The binder covered a loop-rich surface of an SH3b domain-containing protein from Spirochaetales, where exposed backbone and acidic side chains lay among hydrophobic ones. All structures and outcomes here were computed by prediction, and none was measured in an experiment.

Target sequence: MKHYLLLLILLSQIFCFAQAEEAILNDNTGISVQSSFRIMGVIDLRTEKDYSSEVKFRTLNHEGGMKVSVLEVLKKDSYQGQKGIWLYVLLTSPIWVDNGDWIEKYRKFLIFLPDDMPIFDFEE

Starting minibinder, 93 residues: QRENPLARFYEVIAPHLPPEERELLERLYEVDSRRYRELHADYVARRRRGLGATEEQKARYREINPRLFRVYRMVAGGASPEEIRRELERLLA

Predicted starting complex, target first:
């Protein structure tokens, strides 16, 4: 009985360290081509690969987030007062946007990912 | 500055609601925005220490995010003001 409790405590500590590894990757230093993750916040979507191009869509935050795969890692920058990284991404799950549309997967977008944006389910 | 993702649901939904339902929506938005802000501050603090989101934090994001989204889907689907009021009252309970 007591040994199982100690094991559960130890396993919970190992699990917490695994979560820390995921967050370290979320500071944009671990993002590379083919990285996949869910963006759990509002993101501006540009259909042209040009930093000055107009924002075509803005996502709505929902329980599934915006799932993407990275096509290109472009550059670190500051945008709208936030530090982050420009990425060219492939949409790998459909998403709602603020004009009411449902955007189907496999479209490509230029996005700015802020350093503190919650991202989940990160895979290399 | 980071945009509050719940604000987008409020901004998209609110113009389509009569005043009474809009007031309920505003109350829900205020409640959920406070919860989101606290959760997000905790997440950012952990990230600055090199730590990731806990499973509890992920579950809380997944709990909060769909509440206003569910109201959005009802409005977009043509739900009546009475149906929307009932759901807003349920979420505020």
């Amino acid at each position: 009985m007591k040994h199982y409790l100690l094991l559960l405590i130890l396993l919970s500590q190992i699990f917490c360290f695994a979560q820390a590894e995921e967050a370290i990757l979320n500071d944009n230093t671990g993002i590379s081509v083919q990285s996949s993750f869910r963006i759990m916040g509002v993101i501006d979507l540009r259909t042209e690969k040009d930093y000055s191009s107009e924002v075509k869509f803005r996502t709505l935050n929902h329980e599934g987030g915006m799932k993407v795969s990275v096509l290109e890692v472009l550059k670190k920058d500051s945008y709208q007062g936030q530090k982050g990284i420009w990425l060219y991404v492939l949409l790998t799950s459909p998403i709602w946007v603020d004009n009411g549309d449902w955007i189907e997967k496999y479209r490509k977008f230029l996005i700015f990912l802020p350093d503190d944006m919650p991202i989940f389910d990160f895979e290399e | 500055q980071r945009e509050n993702p719940l604000a987008r649901f409020y901004e998209v939904i609110a113009p389509h609601l009569p005043p009474e339902e809009r007031e309920l929506l505003e109350r829900l938005y205020e409640v959920d925005s406070r919860r989101y802000r606290e959760l997000h501050a905790d997440y950012v603090a952990r990230r600055r220490r090199g730590l990731g989101a806990t499973e509890e934090q992920k579950a809380r994001y997944r709990e909060i995010n769909p509440r206003l989204f569910r109201v959005y889907r009802m409005v977009a689907g043509g739900a009546s003001p009475e149906e929307i009021r009932r759901e807003l009252e349920r979420l505020l309970a």

Each candidate carried one binder substitution and was compared with the baseline, the best design up to that point.

## Candidate 1: Tyr43→Arg

Tyr43 sat in helix 2, its contacts unknown because the starting design could not be reliably placed on the target. Arginine gave a predicted loss. This candidate's placement was also uncertain, leaving no structural explanation.

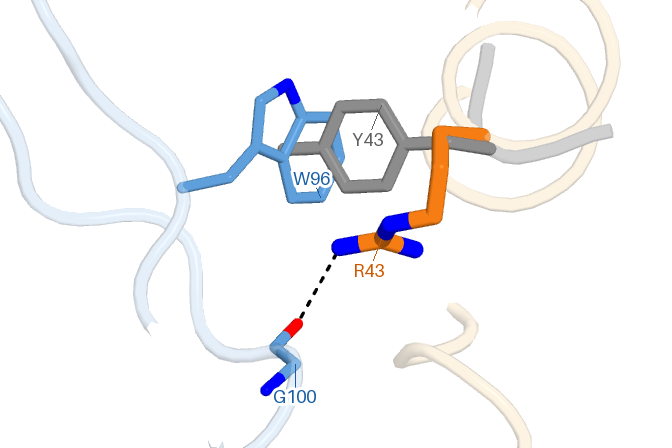
Tyr43→Arg with target Trp96 and Gly100, showing the old side chain in gray, the new one in orange and target residues in blue. Only one of the repeated predictions is pictured each time, with dashes for its possible hydrogen bonds; the text follows the consensus of the predictions, so the two can differ.

## Candidate 2: Glu3→Ser

Glu3 lay in the N-terminal loop, likewise without assignable contacts. Predicted affinity increased with serine, and this became the baseline. The binder now adopted a credible pose, but Ser3 made no consistent target contact that would explain the gain.

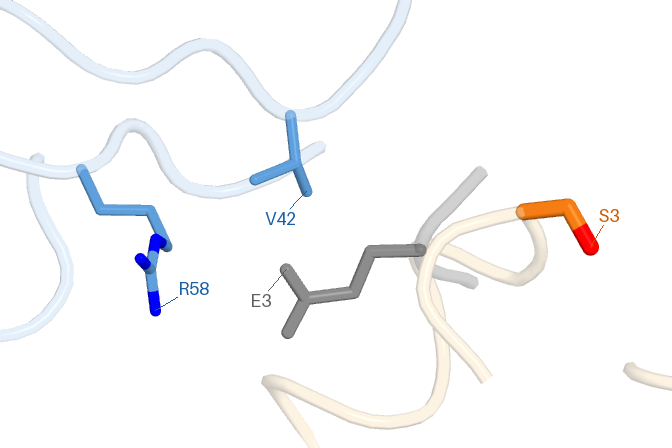
Glu3→Ser with target Val42 and Arg58.

## Candidate 3: Arg47→Asn

Arg47, in helix 2, hydrogen-bonded to target Asn28 and the backbone of Leu25, Asp115 and Met117. The asparagine variant was expected to be a much weaker binder. Its pose became uncertain, probably because a short amide could not span the sites reached by arginine's long chain and guanidinium group.

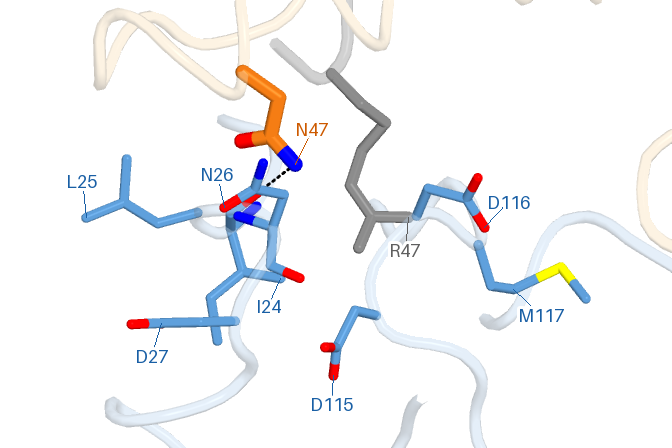
Arg47→Asn with target residues including Leu25, Asp115 and Met117.

## Candidate 4: Tyr43→Arg

In the Ser3 baseline, Tyr43 rested against target Met117 and Pro118 and hydrogen-bonded to the backbone of Met117 and Ile119. Here arginine brought a large predicted loss. No dependable pose remained, suggesting that a flexible, charged chain could not stand in for the phenol ring.

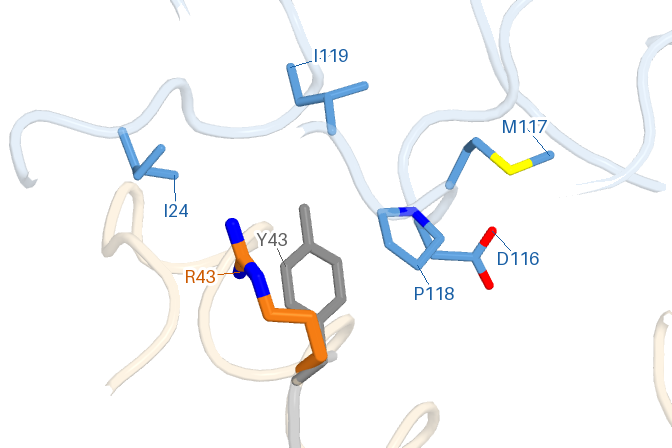
Tyr43→Arg with target Ile24 and Asp116 through Ile119.

## Candidate 5: His40→Asn

His40, also in helix 2, leaned on target Pro118. Predicted affinity decreased sharply with asparagine, and the binder could no longer be placed with confidence. Aromatic rings often stack well on proline, so the imidazole may have supplied a surface that the amide lacked.

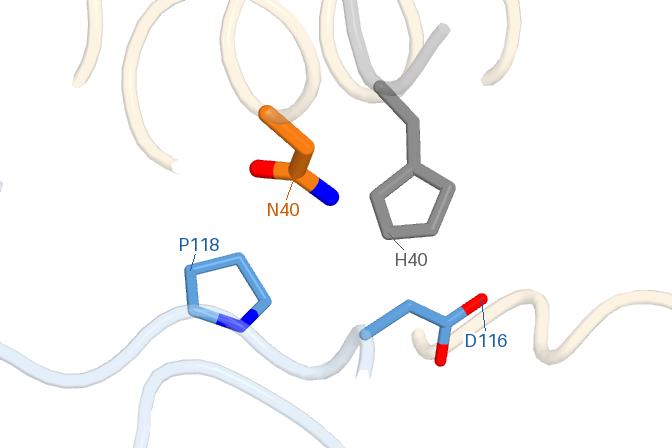
His40→Asn with target Asp116 and Pro118.

## Candidate 6: Phe9→Asn

Phe9, in helix 1, lay against target Leu60 and Asn61. Asparagine made a far better predicted binder and was carried forward with Ser3.

Asn9 kept both contacts and added a hydrogen bond to the backbone of target Asn61. Nearby, binder Arg8 left target Asp98, touched Val42 and bonded to the Ile43 backbone, while binder Pro5 met target Gly41. The small polar amide probably suited this loop's exposed backbone and helped seat the helix.

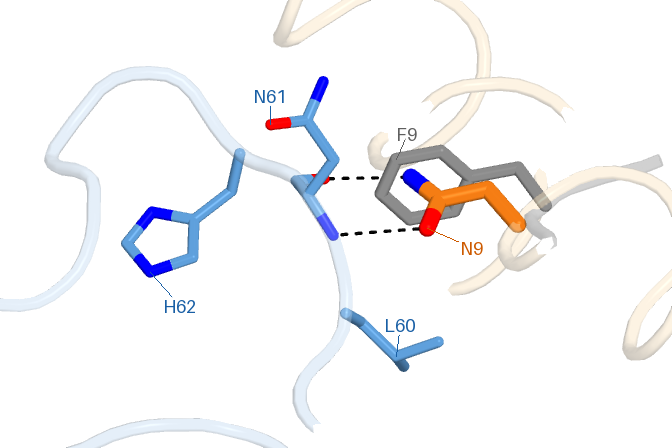
Phe9→Asn with target Leu60, Asn61 and His62.

## Candidate 7: Lys58→Trp

Lys58, in helix 3, touched target Phe120. Tryptophan produced a large predicted loss. It still touched Phe120, but binder Arg8 traded its salt bridge with target Asp44 for one with Asp98 and lost its backbone bonds to Ile43 and Thr59. The bulky indole may have shifted the whole binder.

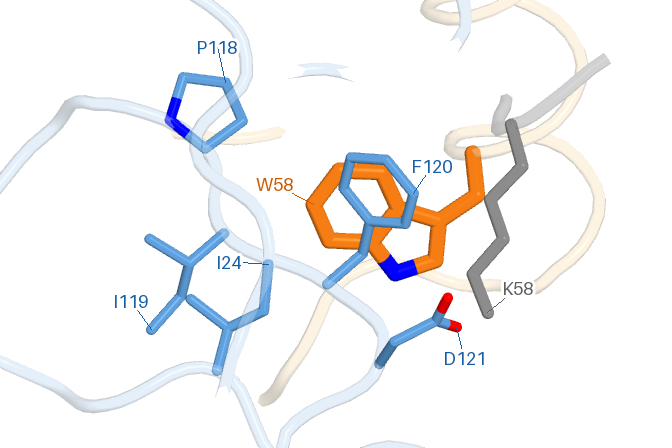
Lys58→Trp with target Ile24 and Pro118 through Asp121.

## Candidate 8: Arg2→Ala

Arg2, in the N-terminal loop, contacted target Gln82. Alanine left predicted affinity essentially unchanged, and the baseline stood. Ala2 only grazed Gln82, which suggested that this contact contributed little.

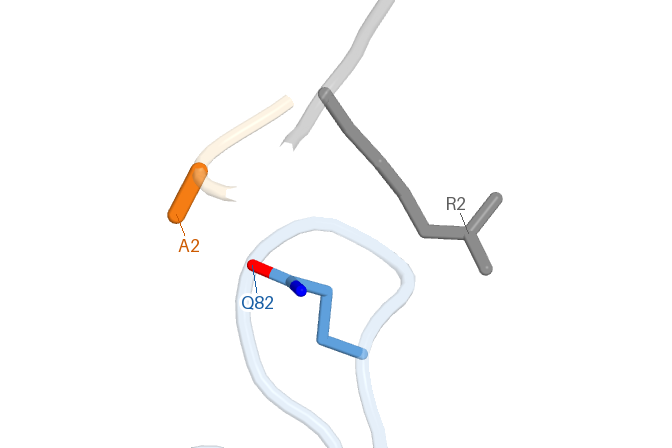
Arg2→Ala with target Gln82.

## Candidate 9: Tyr43→Leu

Tyr43 still engaged target Met117 through Ile119 by packing and backbone hydrogen bonds. The leucine variant was a far poorer predicted binder. Leu43 retained only the Pro118 contact, and binder Arg8 again exchanged target Asp44 for Asp98. Hydrophobicity alone seemed insufficient without tyrosine's reach and hydroxyl.

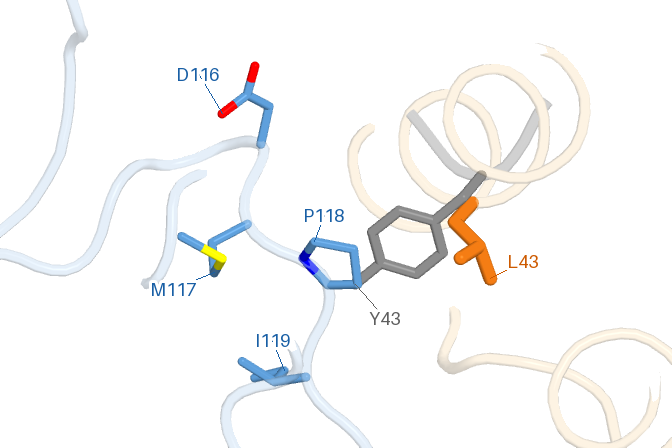
Tyr43→Leu with target Asp116 through Ile119.

## Candidate 10: Asn9→Met

Asn9 touched target Leu60 and Asn61 and bonded to the latter's backbone. With methionine, predicted affinity decreased greatly. The packing survived but the hydrogen bond did not, and binder Arg8 returned to target Asp98. Neither methionine nor phenylalanine made that bond, supporting it as the source of asparagine's advantage.

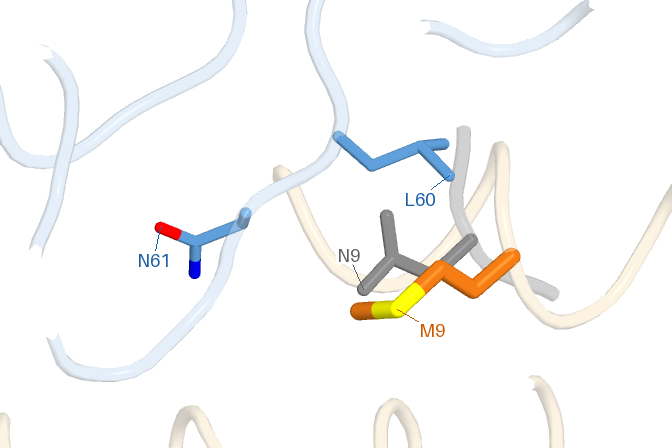
Asn9→Met with target Leu60 and Asn61.

## Candidate 11: Arg48→Phe

Arg48, in helix 2, had no lasting contact with the target. Phenylalanine was expected to make a much weaker binder. Phe48 found no partner either, while binder Arg8 lost its bonds to target Ile43, Asp44 and Thr59 and paired with Asp98. Local contacts did not explain this distant change.

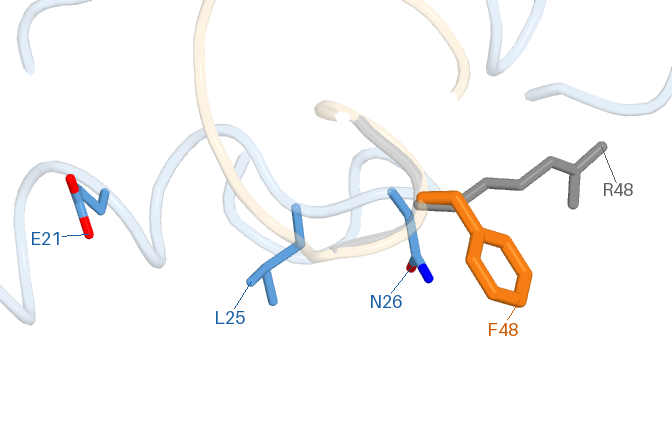
Arg48→Phe with target Glu21, Leu25 and Asn26.

## Candidate 12: Arg2→Leu

The baseline's Arg2 lay against target Gln82. Leucine gave a comparable predicted binder and was not kept. Leu2 preserved the contact, and binder Ala53 reached target Phe120. As with alanine, side-chain identity seemed to matter little here.

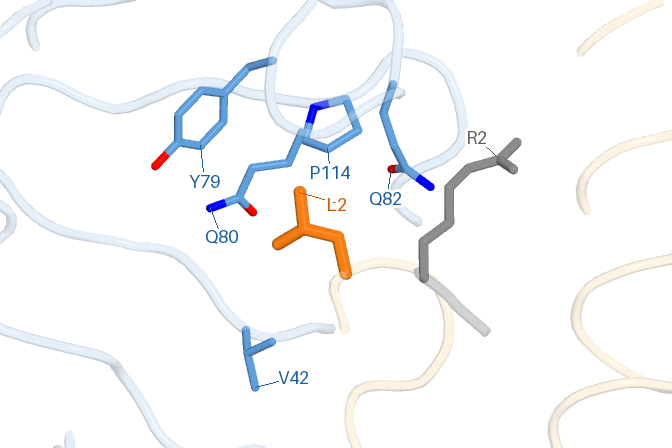
Arg2→Leu with target residues including Tyr79, Gln80 and Gln82.

## Candidate 13: Arg8→Phe

Arg8, in helix 1, formed a salt bridge with target Asp44 and bonded to the backbone of Ile43 and Thr59. It also lay against target Val42, Leu60 and the like-charged Arg58. Phenylalanine caused a large predicted loss.

The ring kept the packing and added target Asp98, but made none of the polar bonds. Those bonds apparently outweighed any repulsion between the two arginines.

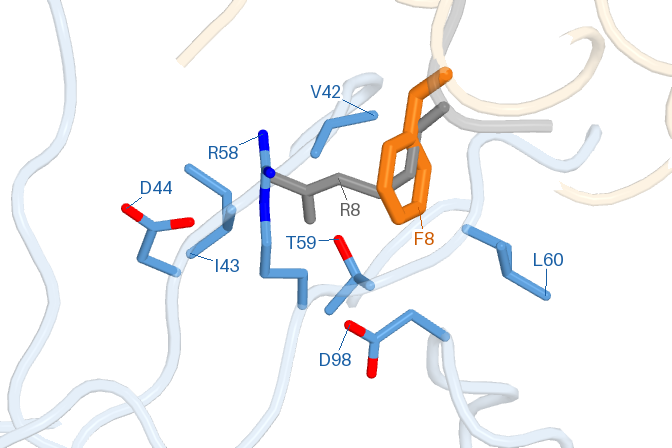
Arg8→Phe with target Val42 through Asp44, Arg58 through Leu60, and Asp98.

## Candidate 14: Tyr43→His

Tyr43 covered target Met117 and Pro118 and bonded to the adjoining backbone. Histidine yielded a much poorer predicted binder, with no reliable pose. Although aromatic and polar, it was perhaps too short to reproduce tyrosine's fit.

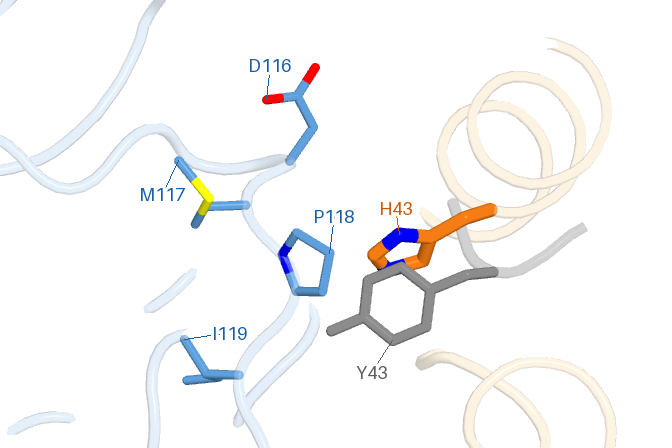
Tyr43→His with target Asp116 through Ile119.

## Candidate 15: Pro66→Ser

Pro66, within helix 3, touched target Glu63. Serine brought a predicted gain and joined Ser3 and Asn9 in the baseline.

Ser66 kept that contact, binder Lys58 gained a salt bridge with target Asp121, and binder Asn65 met target His62. Some contacts lapsed, including the backbone bonds from binder Arg8 to target Ile43 and from binder Tyr43 to target Met117. Proline lacks the backbone NH used in helical hydrogen bonding, so its removal may have let the helix settle more favorably.

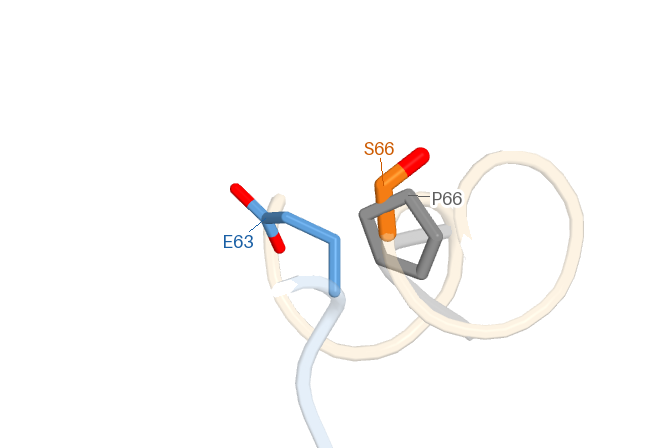
Pro66→Ser with target Glu63.

## Candidate 16: Asn65→Lys

Asn65, in helix 3, hydrogen-bonded to target Asn61 and nestled against it and His62. Predicted affinity decreased steeply with lysine. Lys65 still bonded to target Asn61 and reached Met40 and Glu63, but left His62. Binder Arg8 abandoned target Asp44 and Thr59 for Asp98, suggesting that the longer side chain displaced helix 1.

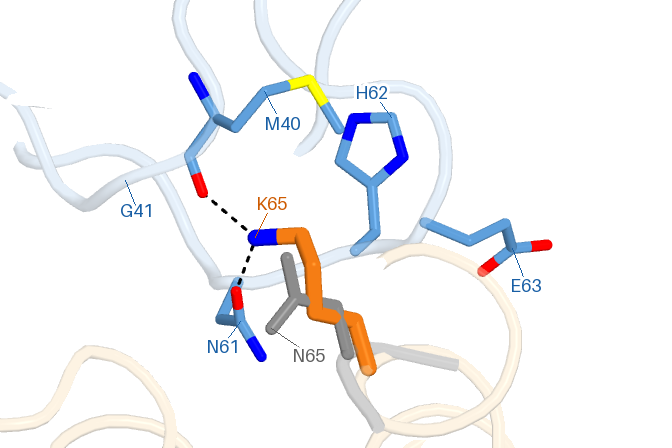
Asn65→Lys with target Met40, Gly41 and Asn61 through Glu63.

## The resulting design

Candidate 15 was the best overall. Combining Glu3→Ser, Phe9→Asn and Pro66→Ser, it was expected to be a much stronger binder than the start, and its interface was confidently modelled.

Final sequence: QRSNPLARNYEVIAPHLPPEERELLERLYEVDSRRYRELHADYVARRRRGLGATEEQKARYREINSRLFRVYRMVAGGASPEEIRRELERLLA

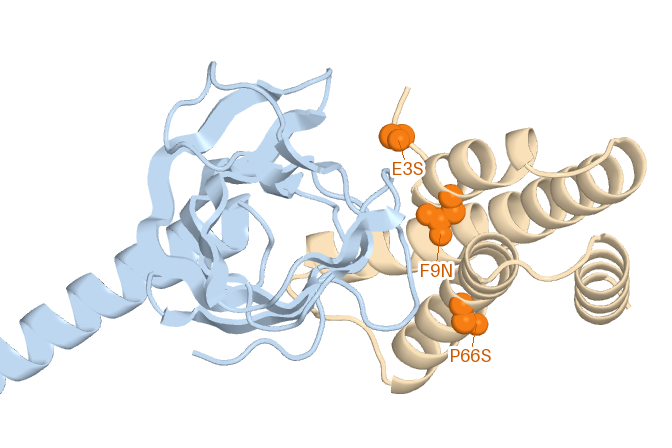
The final complex, with the target pale blue, the binder pale orange and side chains that differ from the start as orange spheres.

## What the predictions favored

In binder helix 1, the predictions favored polar groups able to reach target backbone: asparagine at 9 for target Asn61, and arginine at 8 for target Thr59 and the Asp44 carboxylate. In helix 2, they favored His40 and Tyr43 as rings against target Pro118, with the long binder Arg47 bonding to the backbone of target Asp115 and Met117. In helix 3, they preferred lysine at 58 beside target Phe120 and Asp121, a compact amide at 65, and serine over proline at 66. In the binder's N-terminal loop, position 2 was tolerant, while position 3 did better with serine than glutamate.

The changes to avoid were hydrophobic replacements at binder positions 8 and 9, short amides at 40 and 47, arginine, leucine or histidine at 43, phenylalanine at 48, tryptophan at 58 and lysine at 65. Several of these predicted losses coincided with binder Arg8 turning from target Asp44 to Asp98, so that pairing was worth checking even after a distant substitution.